The target was a type II toxin-antitoxin system VapC family toxin from Synechocystis.

Target sequence: MKLLFDTHIILWYLEGNTNLNRNLIPVIKNPQNKLHASMASLWEVSIKVGLGKLLLDRPFCELKENLKENDFKIIDITFSDTLCNESLPLHHRDPFDRILISQAISRSMTLVSQDSKFKQYPVKILEL

Starting nanobody (VHH), numbered sequentially along the chain: QVQLVESGGGLVQAGGSLKVSCAASGRGFSTYIIAWFRQAPGKEREFVSGIRGSGRTKYADSVKGRFTISRDNTKNTVSLQMDSLKPEDTAVYYCAAFPGFLKWRTTPESFYYWGQGTQVTVSS

The predicted pose of the binder on its target:
């Protein structure tokens, strides 16, 4: 499956946080699954670090390589993604959540999230 | 995807030394925290020592000054040198891993990859 991970799932995975649904670990380990992280998630992390709302044990500049070493492909935002966002229903105000949903739709990916609000959108969500 | 295999367990006299090794295969070795846990009969699995890809280390208080963790990125191995061994060090020793980018973790629930374990027995 082509999987797009939301920002919280990525952070919980990278920190070993027990809030992460344990059933995601076999999914992440399965080499048949293609793991994706959005540049929008990296942007959100950079904002939280700069505001002091997220403390990293490693420098932020290492995050890109760390994700690649964990088999995550980082995807950029394209115009097609932004076009999808323009027509997206207004269930959220969070621009990071909205662009993640739009990328998953635009690129035919399954979204990985534990946030039930994403169920309101015409997006595939990974069932665990 | 990281796979872990322990080796080097055995029987040793109290006050002796033993080295256990963890061979890692697959991607991500250089960025993962690799740690040793141990489990004695009838006890919970407990943290012993961990090492980052950078070489930064952490030790449980019960082993500080006696155990030394090291890593060799060219061989993809992590080793635990155990000196001044005591009978209470008798356990199955497990190698474990997780990405560890944000925080150190010392609880078994935070580690995603586990070896099968190697027995260390310290006789009186």
């Amino acid at each position: 499956m082509k999987l797009l991970f939301d920002t919280h799932i990525i952070l919980w995975y990278l920190e070993g946080n027990t809030n992460l649904n344990r059933n995601l670990i076999p999914v992440i380990k399965n080499p048949q699954n293609k793991l994706h992280a959005s540049m929008a998630s990296l942007w959100e992390v950079s904002i939280k670090v700069g505001l002091g709302k997220l403390l990293l044990d490693r420098p932020f500049c290492e995050l890109k390589e760390n994700l690649k070493e964990n088999d995550f492909k980082i995807i950029d935002i394209t115009f097609s993604d932004t076009l999808c966002n323009e027509s997206l229903p207004l269930h959220h105000r969070d621009p990071f959540d909205r662009i993640l949903i739009s990328q998953a739709i635009s690129r035919s990916m399954t979204l990985v999230s534990q946030d039930s609000k994403f169920k309101q959108y015409p997006v595939k969500i990974l069932e665990l | 995807q990281v796979q872990l295999v322990e080796s080097g367990g055995g029987l040793v006299q109290a006050g002796g030394s033993l080295k256990v090794s963890c061979a890692a295969s697959g991607r991500g070795f250089s960025t993962y925290i690799i740690a040793w846990f141990r489990q004695a009969p009838g006890k919970e699995r407990e943290f012993v020592s961990g090492i980052r890809g950078s070489g930064r280390t952490k030790y449980a208080d019960s082993v500080k000054g006696r155990f030394t963790i090291s890593r060799d990125n060219t061989k993809n191995t992590v080793s635990l040198q155990m000196d001044s061994l005591k009978p209470e060090d008798t356990a199955v020793y497990y190698c474990a891993a997780f990405p560890g980018f944000l925080k150190w973790r010392t609880t078994p629930e935070s580690f995603y990859y586990w070896g099968q374990g190697t027995q260390v027995t310290v006789s009186s």

All structures and binding effects described here were predicted by computation, and none was measured.

When E109L was introduced into the starting design, predicted binding to the target held steady. In CDR3, the glutamate had only grazed the target's T18 and R22. The leucine hydrogen-bonded to R22 through its backbone, which needs no particular side chain. The charge here seemed to matter little, and the swap was not kept.

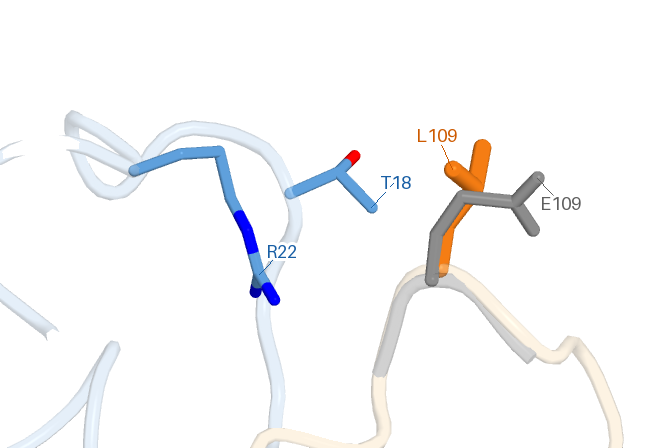
E109L beside target T18 and R22, with the old side chain gray, the new one orange and the target's residues blue. Here and below, any dashes link polar atoms that lie close in one sampled model; the description keeps to bonds found in a majority of the models.

Introduced into CDR2, R52T gave an improved predicted affinity. The arginine had formed a salt bridge with the target's D57, but it also brought its positive charge close to the target's R58. Threonine made only faint contact with D57, so relief from that repulsion may have outweighed the lost bridge. The binder's F101 and L102 also gained contact with target L14. This became the best design so far.

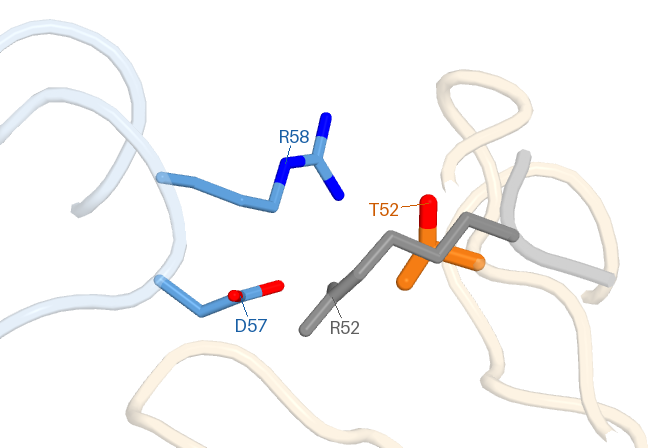
R52T beside target D57 and R58.

The L102W/Y112K variant probably bound much less strongly, and no reliable complex could be modelled. Both positions lie in CDR3. L102 had nestled among the target's L11, L14, E15, L54 and L56, while Y112 had rested against Y13 and I25 and hydrogen-bonded to the Y13 backbone. Tryptophan might have crowded the first site and lysine might have suited the second poorly, but this step could not separate them. Both were dropped.

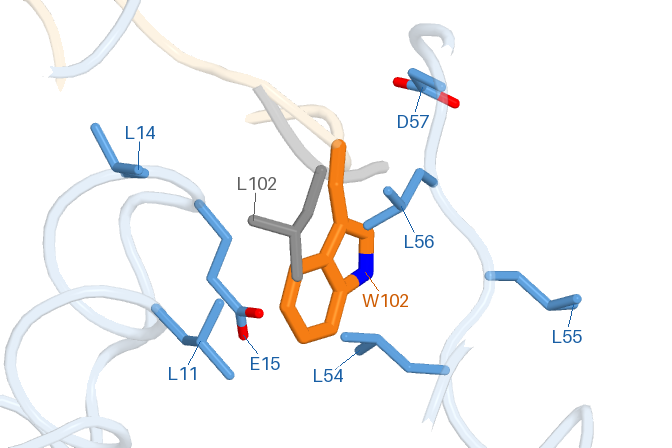
L102W among target L11, L14, E15, L54 and L56.

Under G100E, predicted binding was far worse, again without a dependable pose. This CDR3 glycine had sat lightly against the target's L14, between the binder's contact residues P99 and F101. There may have been no room for a charged side chain, or the loop may have needed a backbone shape that glycine adopts easily. Glycine stayed.

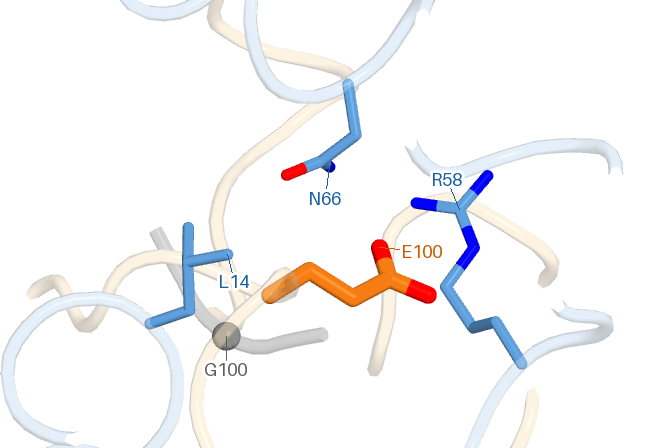
G100E laid onto the earlier design's pose, near target L14, R58 and N66.

When Y112K alone was introduced into the best design so far, predicted binding declined sharply and the binder could not be placed with confidence. A flexible, charged lysine was probably a poor substitute for a flat ring against the target's Y13 and I25, especially with target K29 nearby. This swap, also discarded, was enough to account for the loss with L102W/Y112K, leaving the effect of L102W unknown.

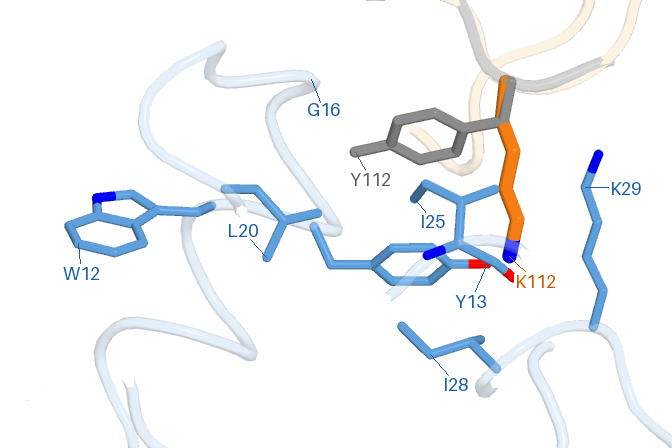
Y112K laid onto the earlier design's pose, near target Y13, I25 and K29.

Introduced into CDR3, F98D gave a severely compromised predicted affinity, with no trustworthy pose. The phenylalanine had lain across the target's E15 and G16. Aspartate removed that broad surface and would have put a negative charge next to E15, and either change could explain the loss. F98 was retained.

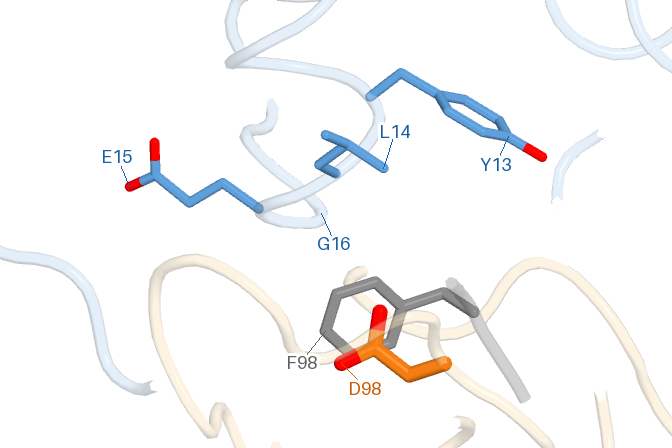
F98D beside target Y13, L14, E15 and G16.

The Y112E variant probably bound far less strongly too, and its pose was unresolved. Glutamate might have complemented the target's K29, but it could not reproduce the tyrosine's cover over target Y13 and I25. With both charges faring badly, the likelier problem was exchanging a ring for a charged group at a largely nonpolar site. The swap was set aside.

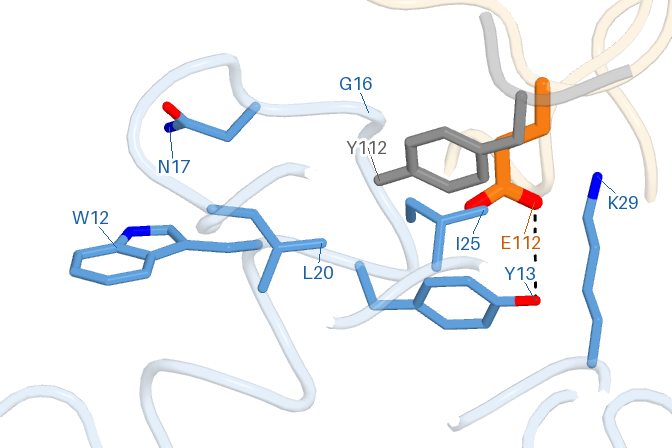
Y112E near target Y13, I25 and K29.

Under R56N/Y113W, predicted binding was better. In CDR2, R56 had made a salt bridge with the target's D57, whereas the asparagine had no lasting contact. In CDR3, tryptophan leaned on the target's K29 as tyrosine had, offering a larger ring to the lysine's hydrocarbon stem. Backbone hydrogen bonds to D57 also shifted from the binder's F101 to its L102 and W104. Neither swap could be credited alone, and both were carried into the best design so far.

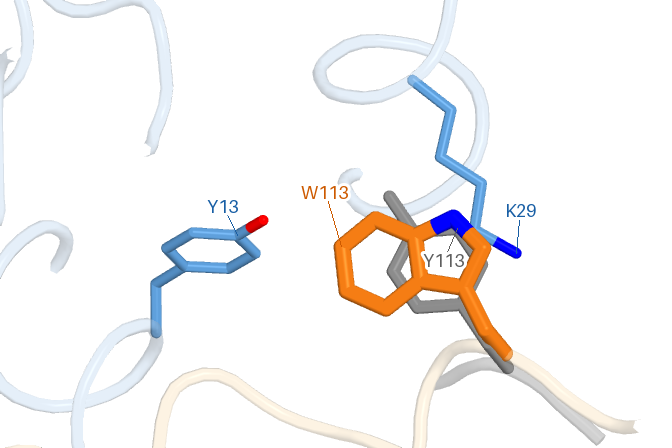
Y113W beside target Y13 and K29.

When S110N was added, predicted binding improved greatly. Serine and asparagine at this CDR3 position both hydrogen-bonded to the backbone of the target's G16, so the local contacts did not explain the gain. Elsewhere, the binder's T31 replaced Y32 as hydrogen-bond partner of target N70, and its F101 regained backbone bonds with target D57 and R58. The longer amide may have seated the binder slightly differently. This became the best design so far.

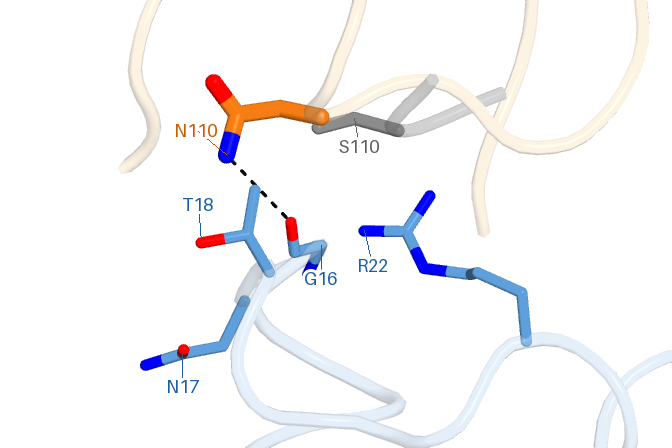
S110N beside target G16, N17, T18 and R22.

Introduced into CDR1, S30V gave a much weaker predicted affinity. The serine had hydrogen-bonded to the target's E69, while valine, lacking a hydroxyl, made no persistent contact. The bond between the binder's T31 and target N70 disappeared as well. A small polar residue seemed better suited to this polar stretch of target helix, and serine stayed.

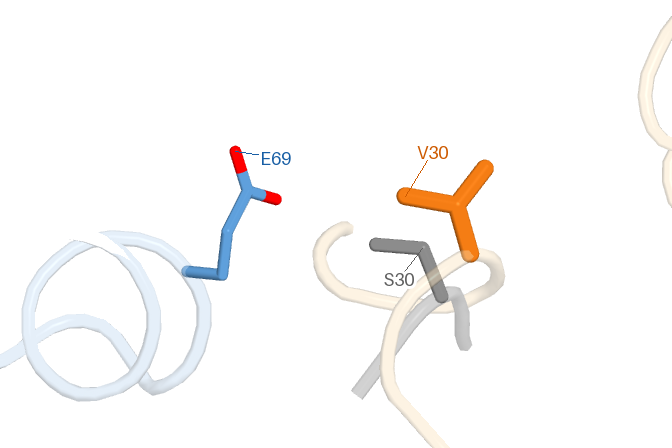
S30V beside target E69.

The G28Y variant probably bound much less strongly. Both glycine and tyrosine at this CDR1 position merely brushed the target's E69, so the ring added no useful surface. Neighbouring contacts rearranged, with the binder's T31 trading its bond to target N70 for bonds to R58 and N66, and its L102 losing touch with target L14. The damage was probably indirect, through an altered loop shape. The swap was rejected.

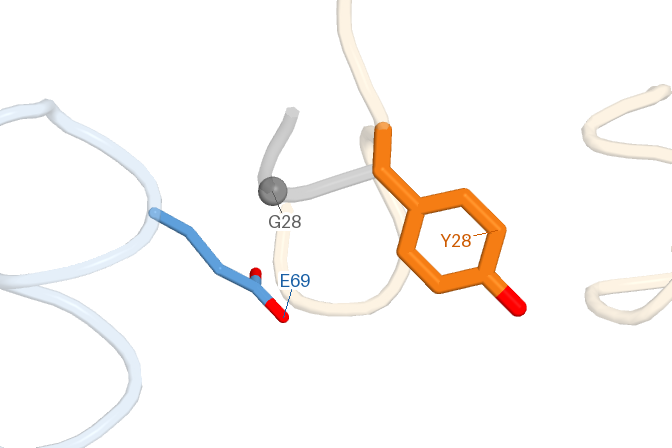
G28Y near target E69, with the old binder laid onto the new pose.

Under Y112M, predicted binding was far worse. In the best design so far, the tyrosine touched the target's Y13, G16, R22 and I25 and hydrogen-bonded to the backbone of W12 and Y13. Methionine held on to Y13 and I25 but lost the rest. Being nonpolar was apparently not enough, which pointed to the ring's breadth, its hydroxyl or both. Tyrosine remained.

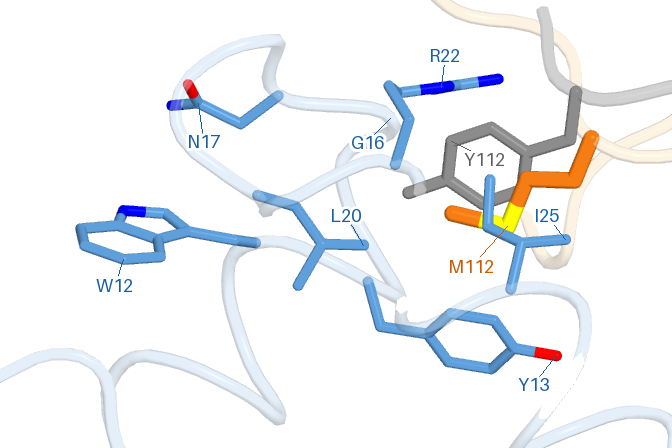
Y112M among target W12, Y13, G16, R22 and I25.

When L102T was introduced, predicted binding declined steeply. The leucine had reached the target's L11, L14, L54 and L56, as well as E15, but threonine kept only E15. The adjacent binder residue, K103, also lost its hold on target L55. The shorter, more polar side chain probably left this leucine-lined pocket underfilled, and the swap was dropped.

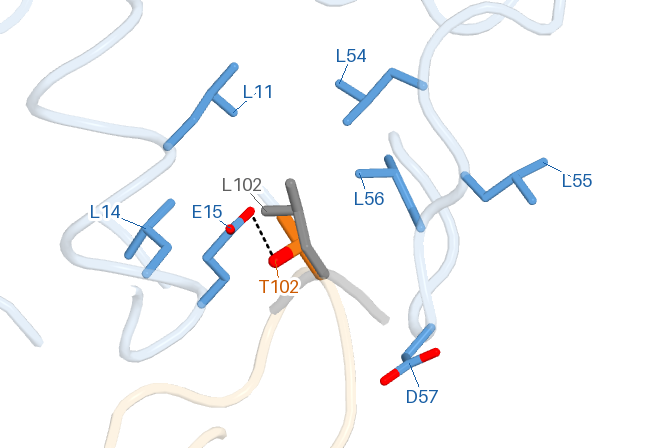
L102T among target L11, L14, E15, L54, L55 and L56.

Introduced into CDR2, T52N gave an improved predicted affinity. Where threonine had hardly reached the target's D57, asparagine lay against it and formed a hydrogen bond, and the binder's S54 came into contact with target R58. The neutral amide seemed to recover a partnership with D57 without the repulsion the original arginine had faced from R58. This became the best design so far.

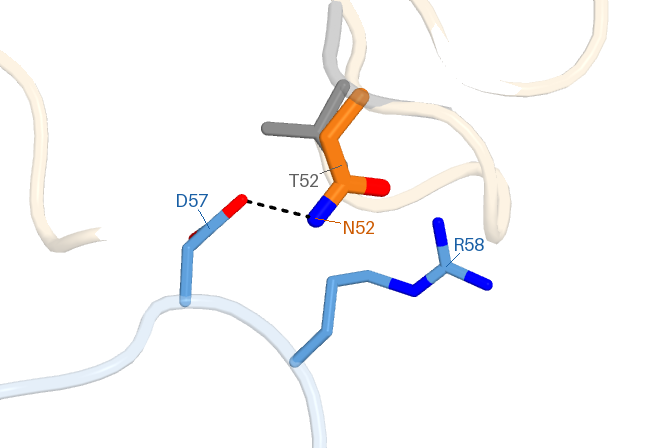
T52N beside target D57 and R58.

The K103G variant probably bound far less strongly. This CDR3 lysine had rested against the target's L55 and shared a backbone hydrogen bond with it, with no salt bridge involved. Glycine lost both contacts and only skimmed target D57. Although glycine can make the same backbone bond, removing the side chain may have left the loop too flexible to hold it. Lysine was kept.

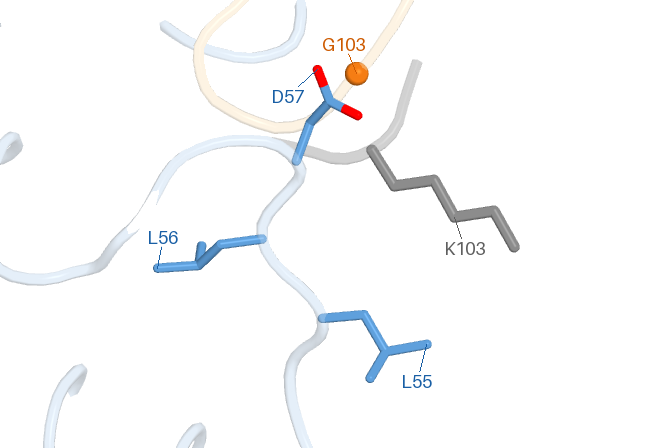
K103G beside target L55, L56 and D57.

Under Y112F, predicted binding was essentially unaffected. Phenylalanine gave up the hydrogen bonds to the backbone of the target's W12 and Y13, yet kept the contacts with Y13, G16, R22 and I25 and added L20. Set against lysine, glutamate and methionine, this suggested that the aromatic ring was what counted and the hydroxyl was dispensable. With no clear gain, the best design so far kept its tyrosine.

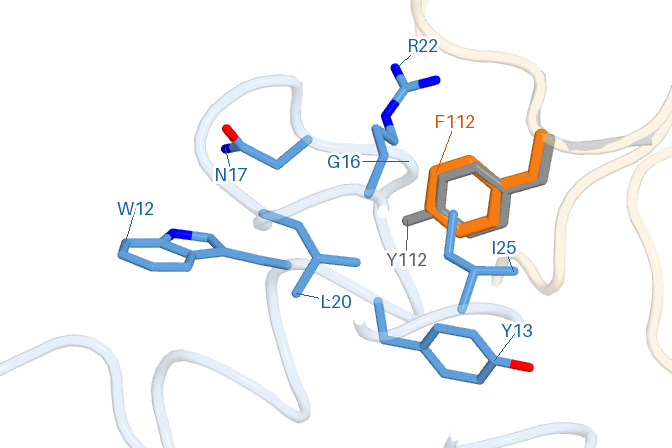
Y112F among target W12, Y13, G16, L20, R22 and I25.

When P99V/Y112E was introduced, predicted binding fell drastically and no credible complex emerged. The CDR3 proline had sat against the target's Y13 and L14, and valine would have relaxed its constraint on the backbone. However, Y112E removed the ring from target Y13 and I25 and had been very damaging by itself in an earlier design, so the effect of P99V could not be judged. Neither was kept.

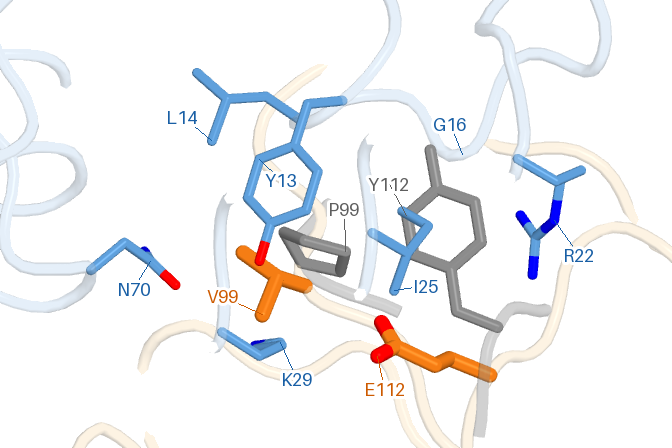
P99V/Y112E near target Y13, L14, G16, R22 and I25.

The best design overall carried R52N (by way of threonine), R56N, S110N and Y113W. It had a confidently modelled interface and was predicted to bind far better than the start.

Final sequence: QVQLVESGGGLVQAGGSLKVSCAASGRGFSTYIIAWFRQAPGKEREFVSGINGSGNTKYADSVKGRFTISRDNTKNTVSLQMDSLKPEDTAVYYCAAFPGFLKWRTTPENFYWWGQGTQVTVSS

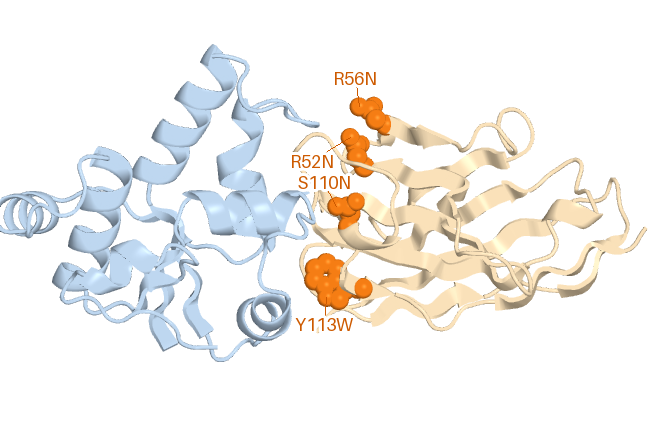
The whole final complex, with the target pale blue, the binder pale orange and the side chains that differ from the start as orange spheres.

The predictions favored an interface carried mainly by CDR3. They called for leucine at binder position 102, filling the pocket of target L11, L14, L54 and L56, and for an aromatic ring at 112, either tyrosine or phenylalanine, over target Y13 and I25. They also supported keeping the binder's F98 across target E15 and G16, its glycine at 100, and a side chain such as lysine at 103 against target L55. The binder's F101 made extensive contacts from target L56 to N66 but was never varied, and P99 was never changed alone.

Around that core, the predictions favored neutral polar residues: asparagine at 52 for target D57, asparagine at 110 for the G16 backbone, and serine at 30 near E69. N56 and W113 were supported only as a pair, while position 109 tolerated either glutamate or leucine. They argued against a positive charge at 52 beside target R58, acidic residues at 98 or 100, charged or non-aromatic replacements at 112, a small polar residue at 102, glycine at 103, valine at 30 and a bulky ring in place of G28.